The target was the transcriptional regulator WhiB, a member of a family of small iron-sulfur proteins found in actinobacteria. Its site centred on a strongly acidic stretch near the N terminus, formed by short helical segments and a connecting loop, with exposed hydrophobic residues to one side.

Target sequence: MENWRDHAMCRDEDPDLFFPIGNTGPALVQTEQAKAICHRCPVQTRCLEWAMDTGQAIGVWGGTSEAERRSLQRRRARAGRTPG

Starting antibody Fv: VH: EVQLLESGGGLVQPGGSLRLSCAASGFTISEGTMSWVRQAPGKGLEWVSSIYPYNGATYYADSVKGRFTISRDNSKNTLYLQMNSLRAEDTAVYYCARPGQYTSSGPKYGYVWGQGTTVTVSS VL: QAVLTQPASLSASPGASASLTCTLRSGISVGDRSIYWYQQKPGSPPQYLLRYKSDSDKQQGSGVPSRFSGSKDASANAGILLISGLQSEDEADYYCMINRRGRQVFGGGTKLTVL

A model of the two together, with the target as the first chain:
């Protein structure tokens, strides 16, 4: 089974690029830079699925910000419940 | 002020073990990549191991893989290097460092190196 | 084959400029990758100088004078550290580093002598 981490973080990039600190203008620019790399990544979808499955709250994963994943997690949780 | 302070070095026989510690202050070690880099006497810098932010993915130089283990304790803000099956060629000053951090937050979390701790492996 | 090659030594006069090269092995492009530079004086740990990827994507280390700058020579497949207005305290060992395949790779270092 392939270790998707090696592919999702673009192994030749600075790993810290994918872990912006704060929500200021420079951190938002860094987030977009990281997303751009993820959008070209051949394992983007698997990276996002893993991050969702394991609850990764911090960092850019599979082309998504922390806020985007919180929204996706809420949708996923609702979809997993039996309609009552 | 941002500081890294290594400890745990010493004289050990071949085949022995040591555990190095690196206490961090002024920043949270889980927020950036942490590395061990060594320098043998009269030689250049050699990367040994890194642990990635938050999820803790680990990487090792081929020369130490299977013998050394990098870890961190976020509650103590401390990085470790467990060194087993030591060899004479492991003799070096071992630095704890954030040598390759990209951050848009500026130099506040900047690249920092500790003072080093000396490991001597000799019969 | 070393991944990064640096000349072992370089000499230059006070007030002059020194151009320190960091050449990547054939098959590894200097292209769209960050080159990190460190200074080490005898008896001291290394200190971060700067990172250079492009003119729009670079970082000067805290307190590092602007006379230290980075660039690339694409035809030589090399990163370059330029030190202008050399001072006697610039005499040190200089290392380059890149991230590659999840690893940090250092060059062998250049000893700069300021005569």

Binder residues are marked HC (heavy chain) or LC (light chain) and numbered sequentially along each chain, not by an antibody scheme; residues without a chain label belong to the target. All structures and outcomes were predicted by computer, and none was measured at the bench.

In the starting model, the LC loops faced target R11 through D14, while the HC loops covered P15, D16, the hydrophobic residues L17, F19, I21 and I58, and the helix bearing Q30. Each candidate was compared with the working design, the best sequence up to that point, and its replacement was carried forward only if it ranked higher.

Binding to the target was examined for LC K53Y, and the predicted result was a loss relative to the starting design. This CDR-L2 lysine had formed a salt bridge with target E13, and with tyrosine in its place the complex could not be modelled with confidence. A neutral ring cannot compensate a carboxylate as lysine does, so the missing charge was a likely cause. The lysine was retained.

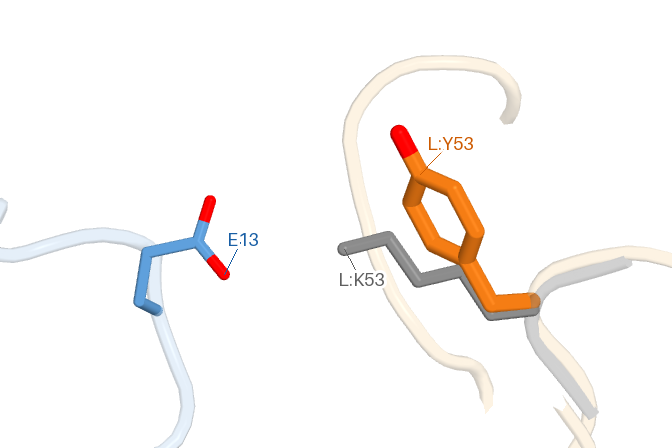
LC K53Y is laid onto the earlier design's pose beside target E13, with the old side chain in gray, the new one in orange and the target residue in blue. These views use one predicted model apiece and draw its polar contacts as dashes; the text follows the consensus of the predictions, so the two can differ.

In summary, HC T33M was predicted to be a neutral change. The CDR-H1 threonine had hydrogen-bonded to target D16 through both its backbone and its side chain. Methionine kept the backbone bond, gave up the other and rested against P15. The nonpolar contact may have offset the lost hydroxyl, and the working design was left unchanged.

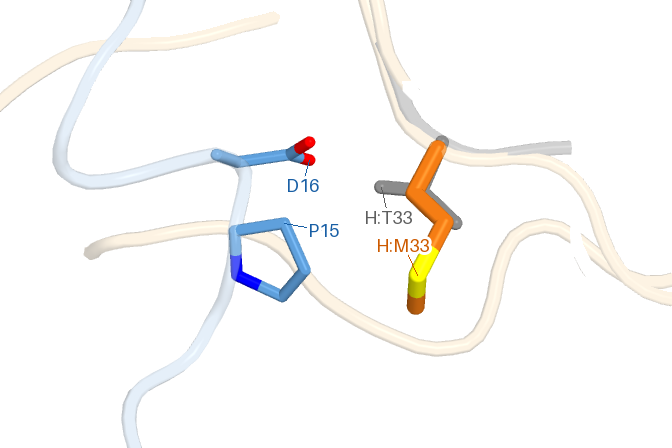
HC T33M is shown with target P15 and D16.

Once LC R100P was made, the modelled interaction with the target was severely undermined. The arginine, in CDR-L3, had only grazed target R11 and D12, yet the proline candidate had no reliable binding orientation. Such marginal contacts did not explain so large a loss. Proline restricts the backbone and lacks an amide hydrogen, so it may have distorted the loop where LC R101 and LC G102 made backbone hydrogen bonds to the target. The replacement was discarded.

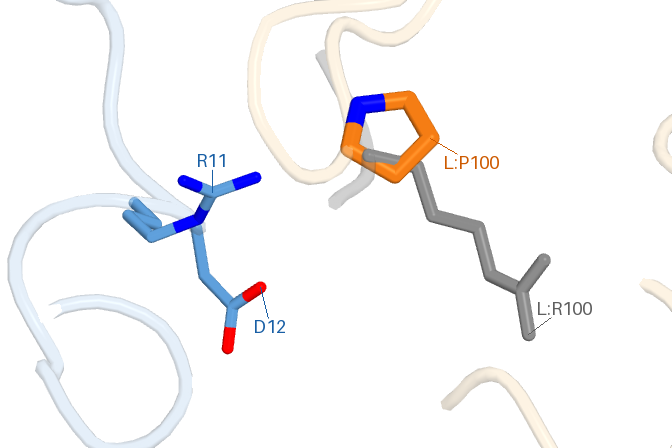
LC R100P is shown near target R11 and D12.

On the prediction for LC N99G, binding would be weaker. The asparagine, also in CDR-L3, had lain against target E13, and the glycine candidate could not be placed on the target with any certainty. Removing the side chain probably cost that contact and may also have made the loop more flexible. Glycine was not adopted.

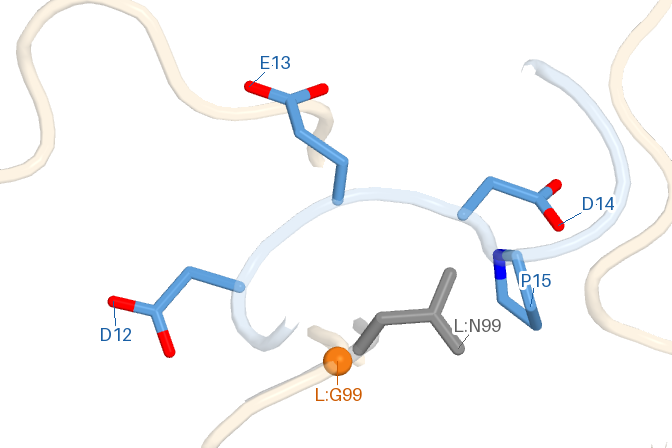
LC N99G is shown opposite target D12, E13, D14 and P15.

The computed outcome of LC N99Y for engagement of the target was an improvement. Whereas asparagine had met only E13, tyrosine lay along target D12, E13, D14 and P15. Elsewhere, LC Y36 lost its hydrogen bond to D14, and LC K53 came near the like charge of target R40, but the broader contact apparently outweighed both. Taken with the glycine result, this suggested that the position rewarded a side chain large enough to cover the acidic stretch. LC N99Y entered the working design.

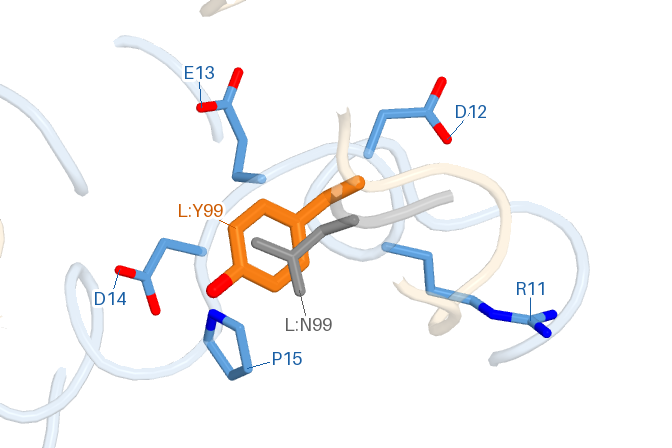
LC N99Y is shown with the target segment from R11 to P15.

When HC A57E was examined for binding to the target, the predicted result was a gain over the working design. The CDR-H2 alanine had made no consistent contact, whereas glutamate formed a salt bridge with target R5. Its length and negative charge presumably let it reach a basic residue at the edge of a largely acidic site. This replacement was carried forward alongside LC N99Y.

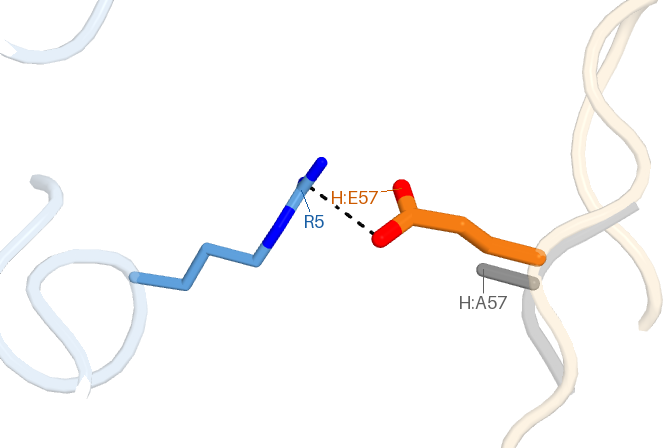
HC A57E is shown with target R5.

The prediction for HC P53T amounted to a setback. Proline in CDR-H2 had sat against target F19, while threonine only skimmed D16 and F19. Across the interface, LC R33 gained close contact with D12, and LC R101 lost a backbone hydrogen bond to R11. The rigid, nonpolar proline ring probably suited the phenylalanine better than a polar, branched side chain did, and it stayed in the working design.

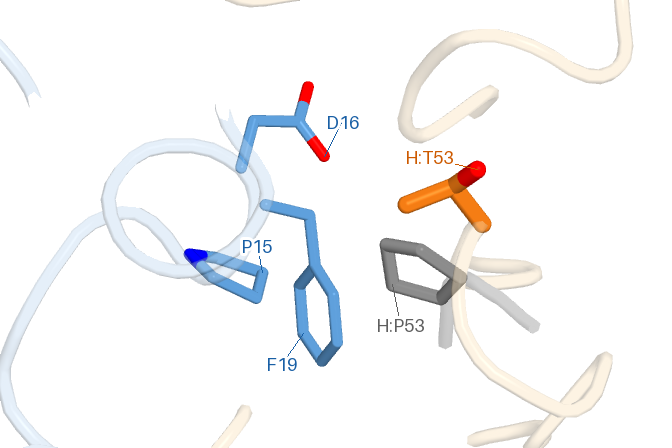
HC P53T is shown beside target P15, D16 and F19.

With LC Y36L in place, the predicted interaction was preserved as in the working design. This CDR-L1 tyrosine had lost its hydrogen bond when LC N99Y was introduced and by now only brushed target D14. Leucine made no lasting contact at all. There seemed to be little left to lose at this position, and the replacement was not kept.

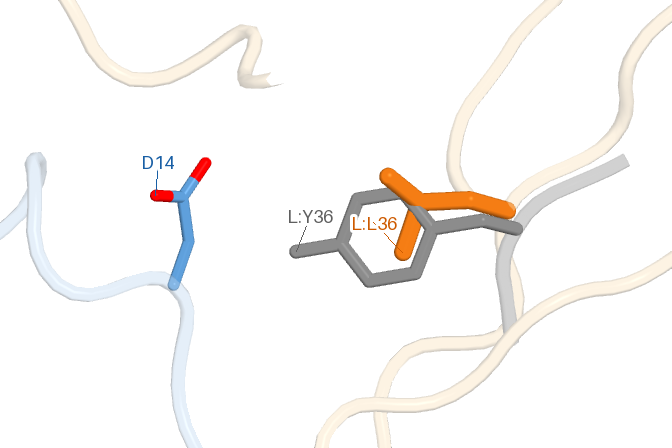
LC Y36L is shown near target D14.

As modelled, LC Y36R would make binding no different. In place of the tyrosine's glancing contact, arginine pressed against target D14 and formed a salt bridge with it. However, a salt bridge that the working design had between LC D32 and target R40 disappeared, as did the contact of LC Y99 with D12. These changes may have cancelled out, although the leucine result also allowed that the position simply mattered little. Tyrosine remained.

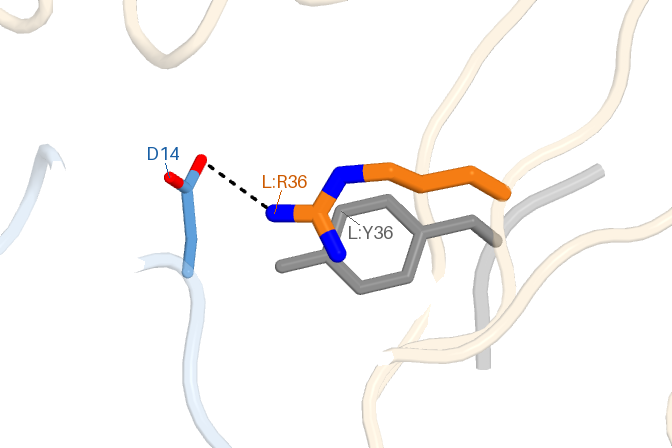
LC Y36R is shown near target D14.

For engagement of the target, the predicted outcome of HC Y102M was no appreciable change. The CDR-H3 tyrosine had nestled among target D14, D16, L17 and Q30, whereas methionine made only faint contact with I21. The contacts did not explain why this was tolerated, and the case showed that an extensive footprint need not make a residue essential. The working design kept its tyrosine.

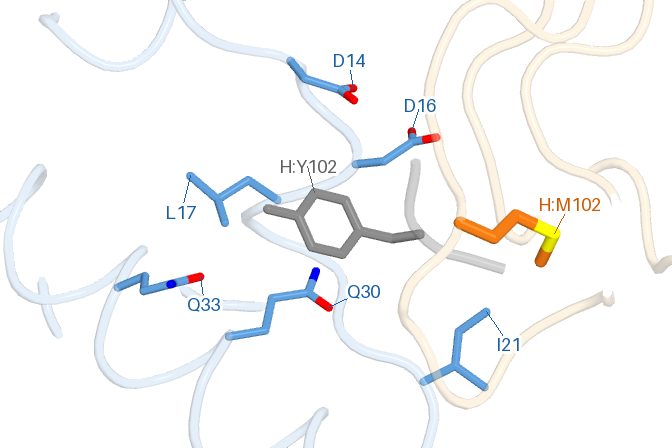
HC Y102M is shown among target D14, D16, L17, I21, Q30 and Q33.

Binding was next examined for LC R33H, and the computed result was parity with the working design. The CDR-L1 arginine had formed a salt bridge with target D12. Histidine, which is mostly uncharged at neutral pH, lay against D12 without one, and the bridge between LC D32 and target R40 was also lost. These ion pairs may have contributed little, as often happens when water competes for the charges. The candidate was set aside.

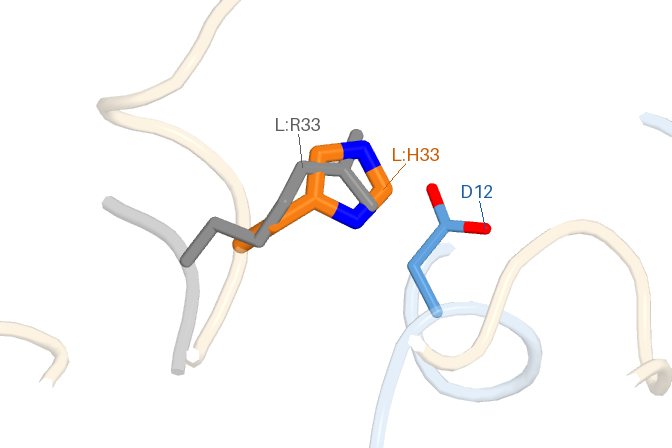
LC R33H is shown with target D12.

Overall, HC Y54E was a predicted setback. The CDR-H2 tyrosine had covered both target F19 and I58, but glutamate reached only I58. A carboxylate is a poor partner for a hydrophobic patch, and the loss of aromatic contact probably accounted for the result. As with HC P53T, a lower rank accompanied reduced contact with F19. The replacement was rejected.

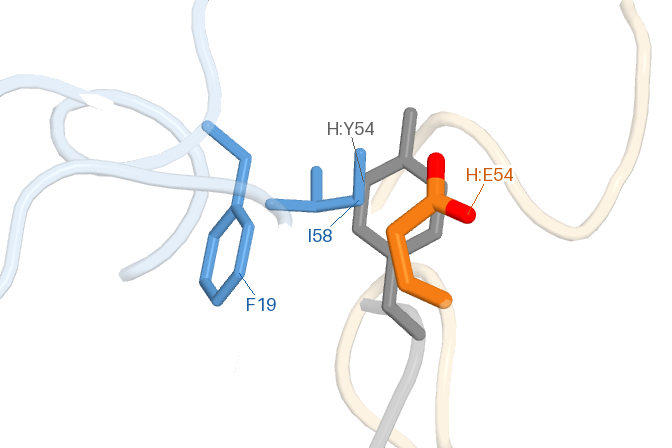
HC Y54E is shown beside target F19 and I58.

After HC E31Q was introduced, the modelled interaction remained much as in the working design. The CDR-H1 glutamate had scarcely reached target I21, and glutamine settled more closely against it. A neutral amide may be easier to accommodate beside isoleucine than a charge, but no clear benefit followed, and glutamate was retained.

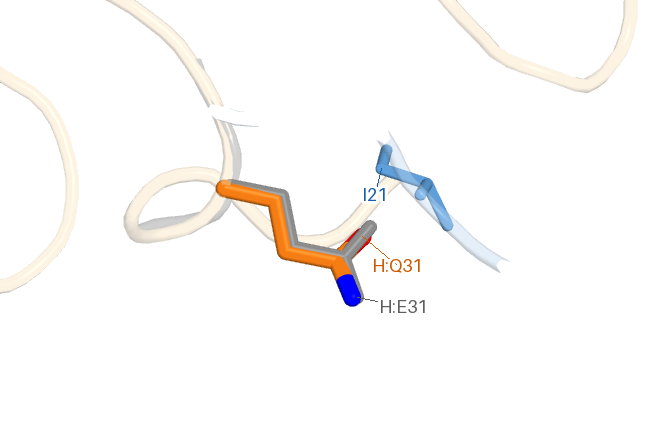
HC E31Q is shown with target I21.

According to the prediction, LC G102Y would make binding stronger. The CDR-L3 glycine had offered only a backbone-to-backbone hydrogen bond with target R11. Tyrosine preserved it, laid its ring against R5 and R11, and hydrogen-bonded to the backbone of R5. The neighbouring LC R101 lost a backbone hydrogen bond to R11, and its positive charge came close to that arginine. The gain probably came from filling unused space with a ring suited to arginine side chains and a hydroxyl able to reach the target backbone. LC G102Y joined the working design.

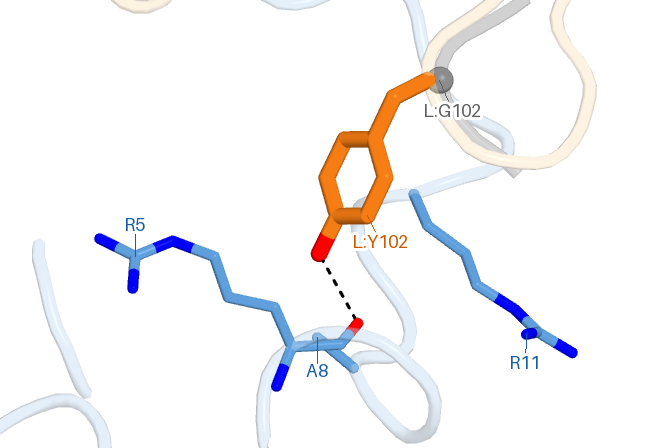
LC G102Y is shown with target R5, A8 and R11.

The modelled outcome of HC S104T for engagement of the target was essentially no change. Serine in CDR-H3 had lightly touched target P26, A27 and Q30, and threonine made similarly slight contact with V29 and Q33. HC Y102 also lost its contact with D16. Neither small hydroxyl side chain appeared to grip this helix, and the serine was left in place.

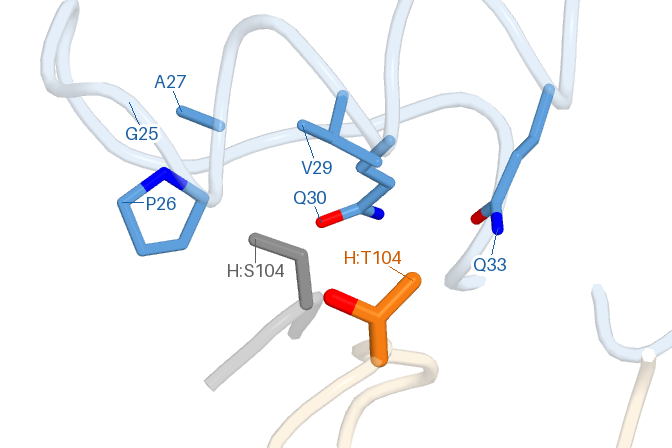
HC S104T is shown alongside target G25, P26, A27, V29, Q30 and Q33.

Examination of LC R101H gave predicted binding on a par with the working design. Histidine preserved this CDR-L3 position's backbone hydrogen bonds to target R11 and D12, and it rested against R11 without the close approach of like charges. That relief brought no evident advantage, which suggested that the position acted mainly through its backbone. Arginine was kept.

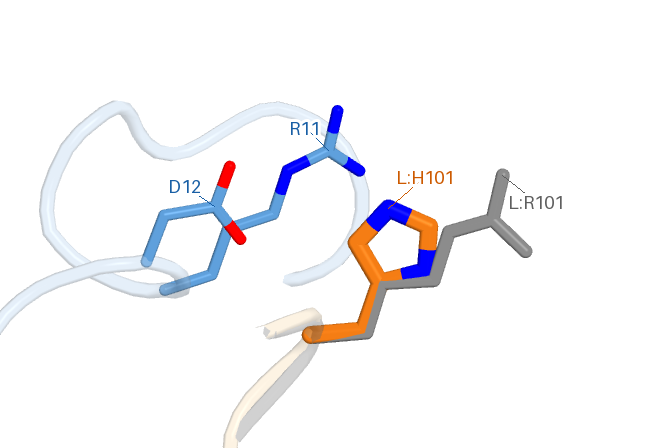
LC R101H is shown with target R11 and D12.

The best design overall combined LC N99Y, HC A57E and LC G102Y. It ranked far above the starting design in predicted binding, although its interface was modelled with only moderate confidence.

Final Fv sequence: VH: EVQLLESGGGLVQPGGSLRLSCAASGFTISEGTMSWVRQAPGKGLEWVSSIYPYNGETYYADSVKGRFTISRDNSKNTLYLQMNSLRAEDTAVYYCARPGQYTSSGPKYGYVWGQGTTVTVSS VL: QAVLTQPASLSASPGASASLTCTLRSGISVGDRSIYWYQQKPGSPPQYLLRYKSDSDKQQGSGVPSRFSGSKDASANAGILLISGLQSEDEADYYCMIYRRYRQVFGGGTKLTVL

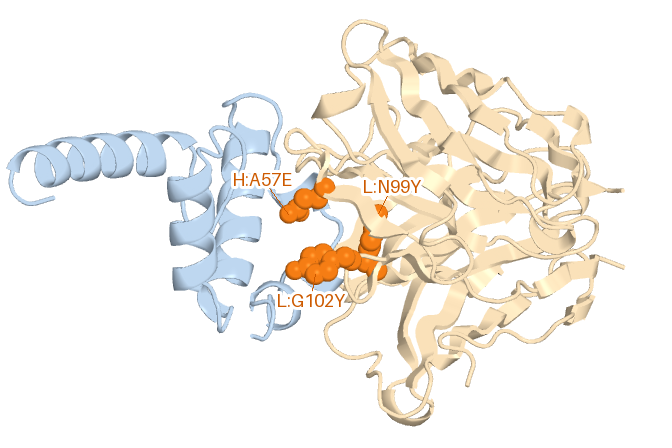
The whole final complex is shown with the target in pale blue, the binder in pale orange and the side chains from LC N99Y, HC A57E and LC G102Y as orange spheres.

Taken together, the predictions favored a binder that covered target R11 through P15 with CDR-L3 and extended to R5. Tyrosine was preferred at LC 99, along the acidic stretch, and at LC 102, against R5 and R11, while the backbone of LC 101 and LC 102 supplied hydrogen bonds. Complementary charge was favored at particular places, with an acidic side chain at HC 57 for R5 and a basic one at LC 53 for E13. The hydrophobic patch of F19 and I58 was best served by the rings of proline at HC 53 and tyrosine at HC 54.

The replacements tried at HC 31, 33, 102 and 104 and at LC 33, 36 and 101 made little predicted difference, even where a salt bridge was added or removed. The changes to avoid, on these predictions, were removal of the side chain at LC 99, loss of the positive charge facing E13, small polar or acidic residues opposite F19 and, above all, proline at LC 100.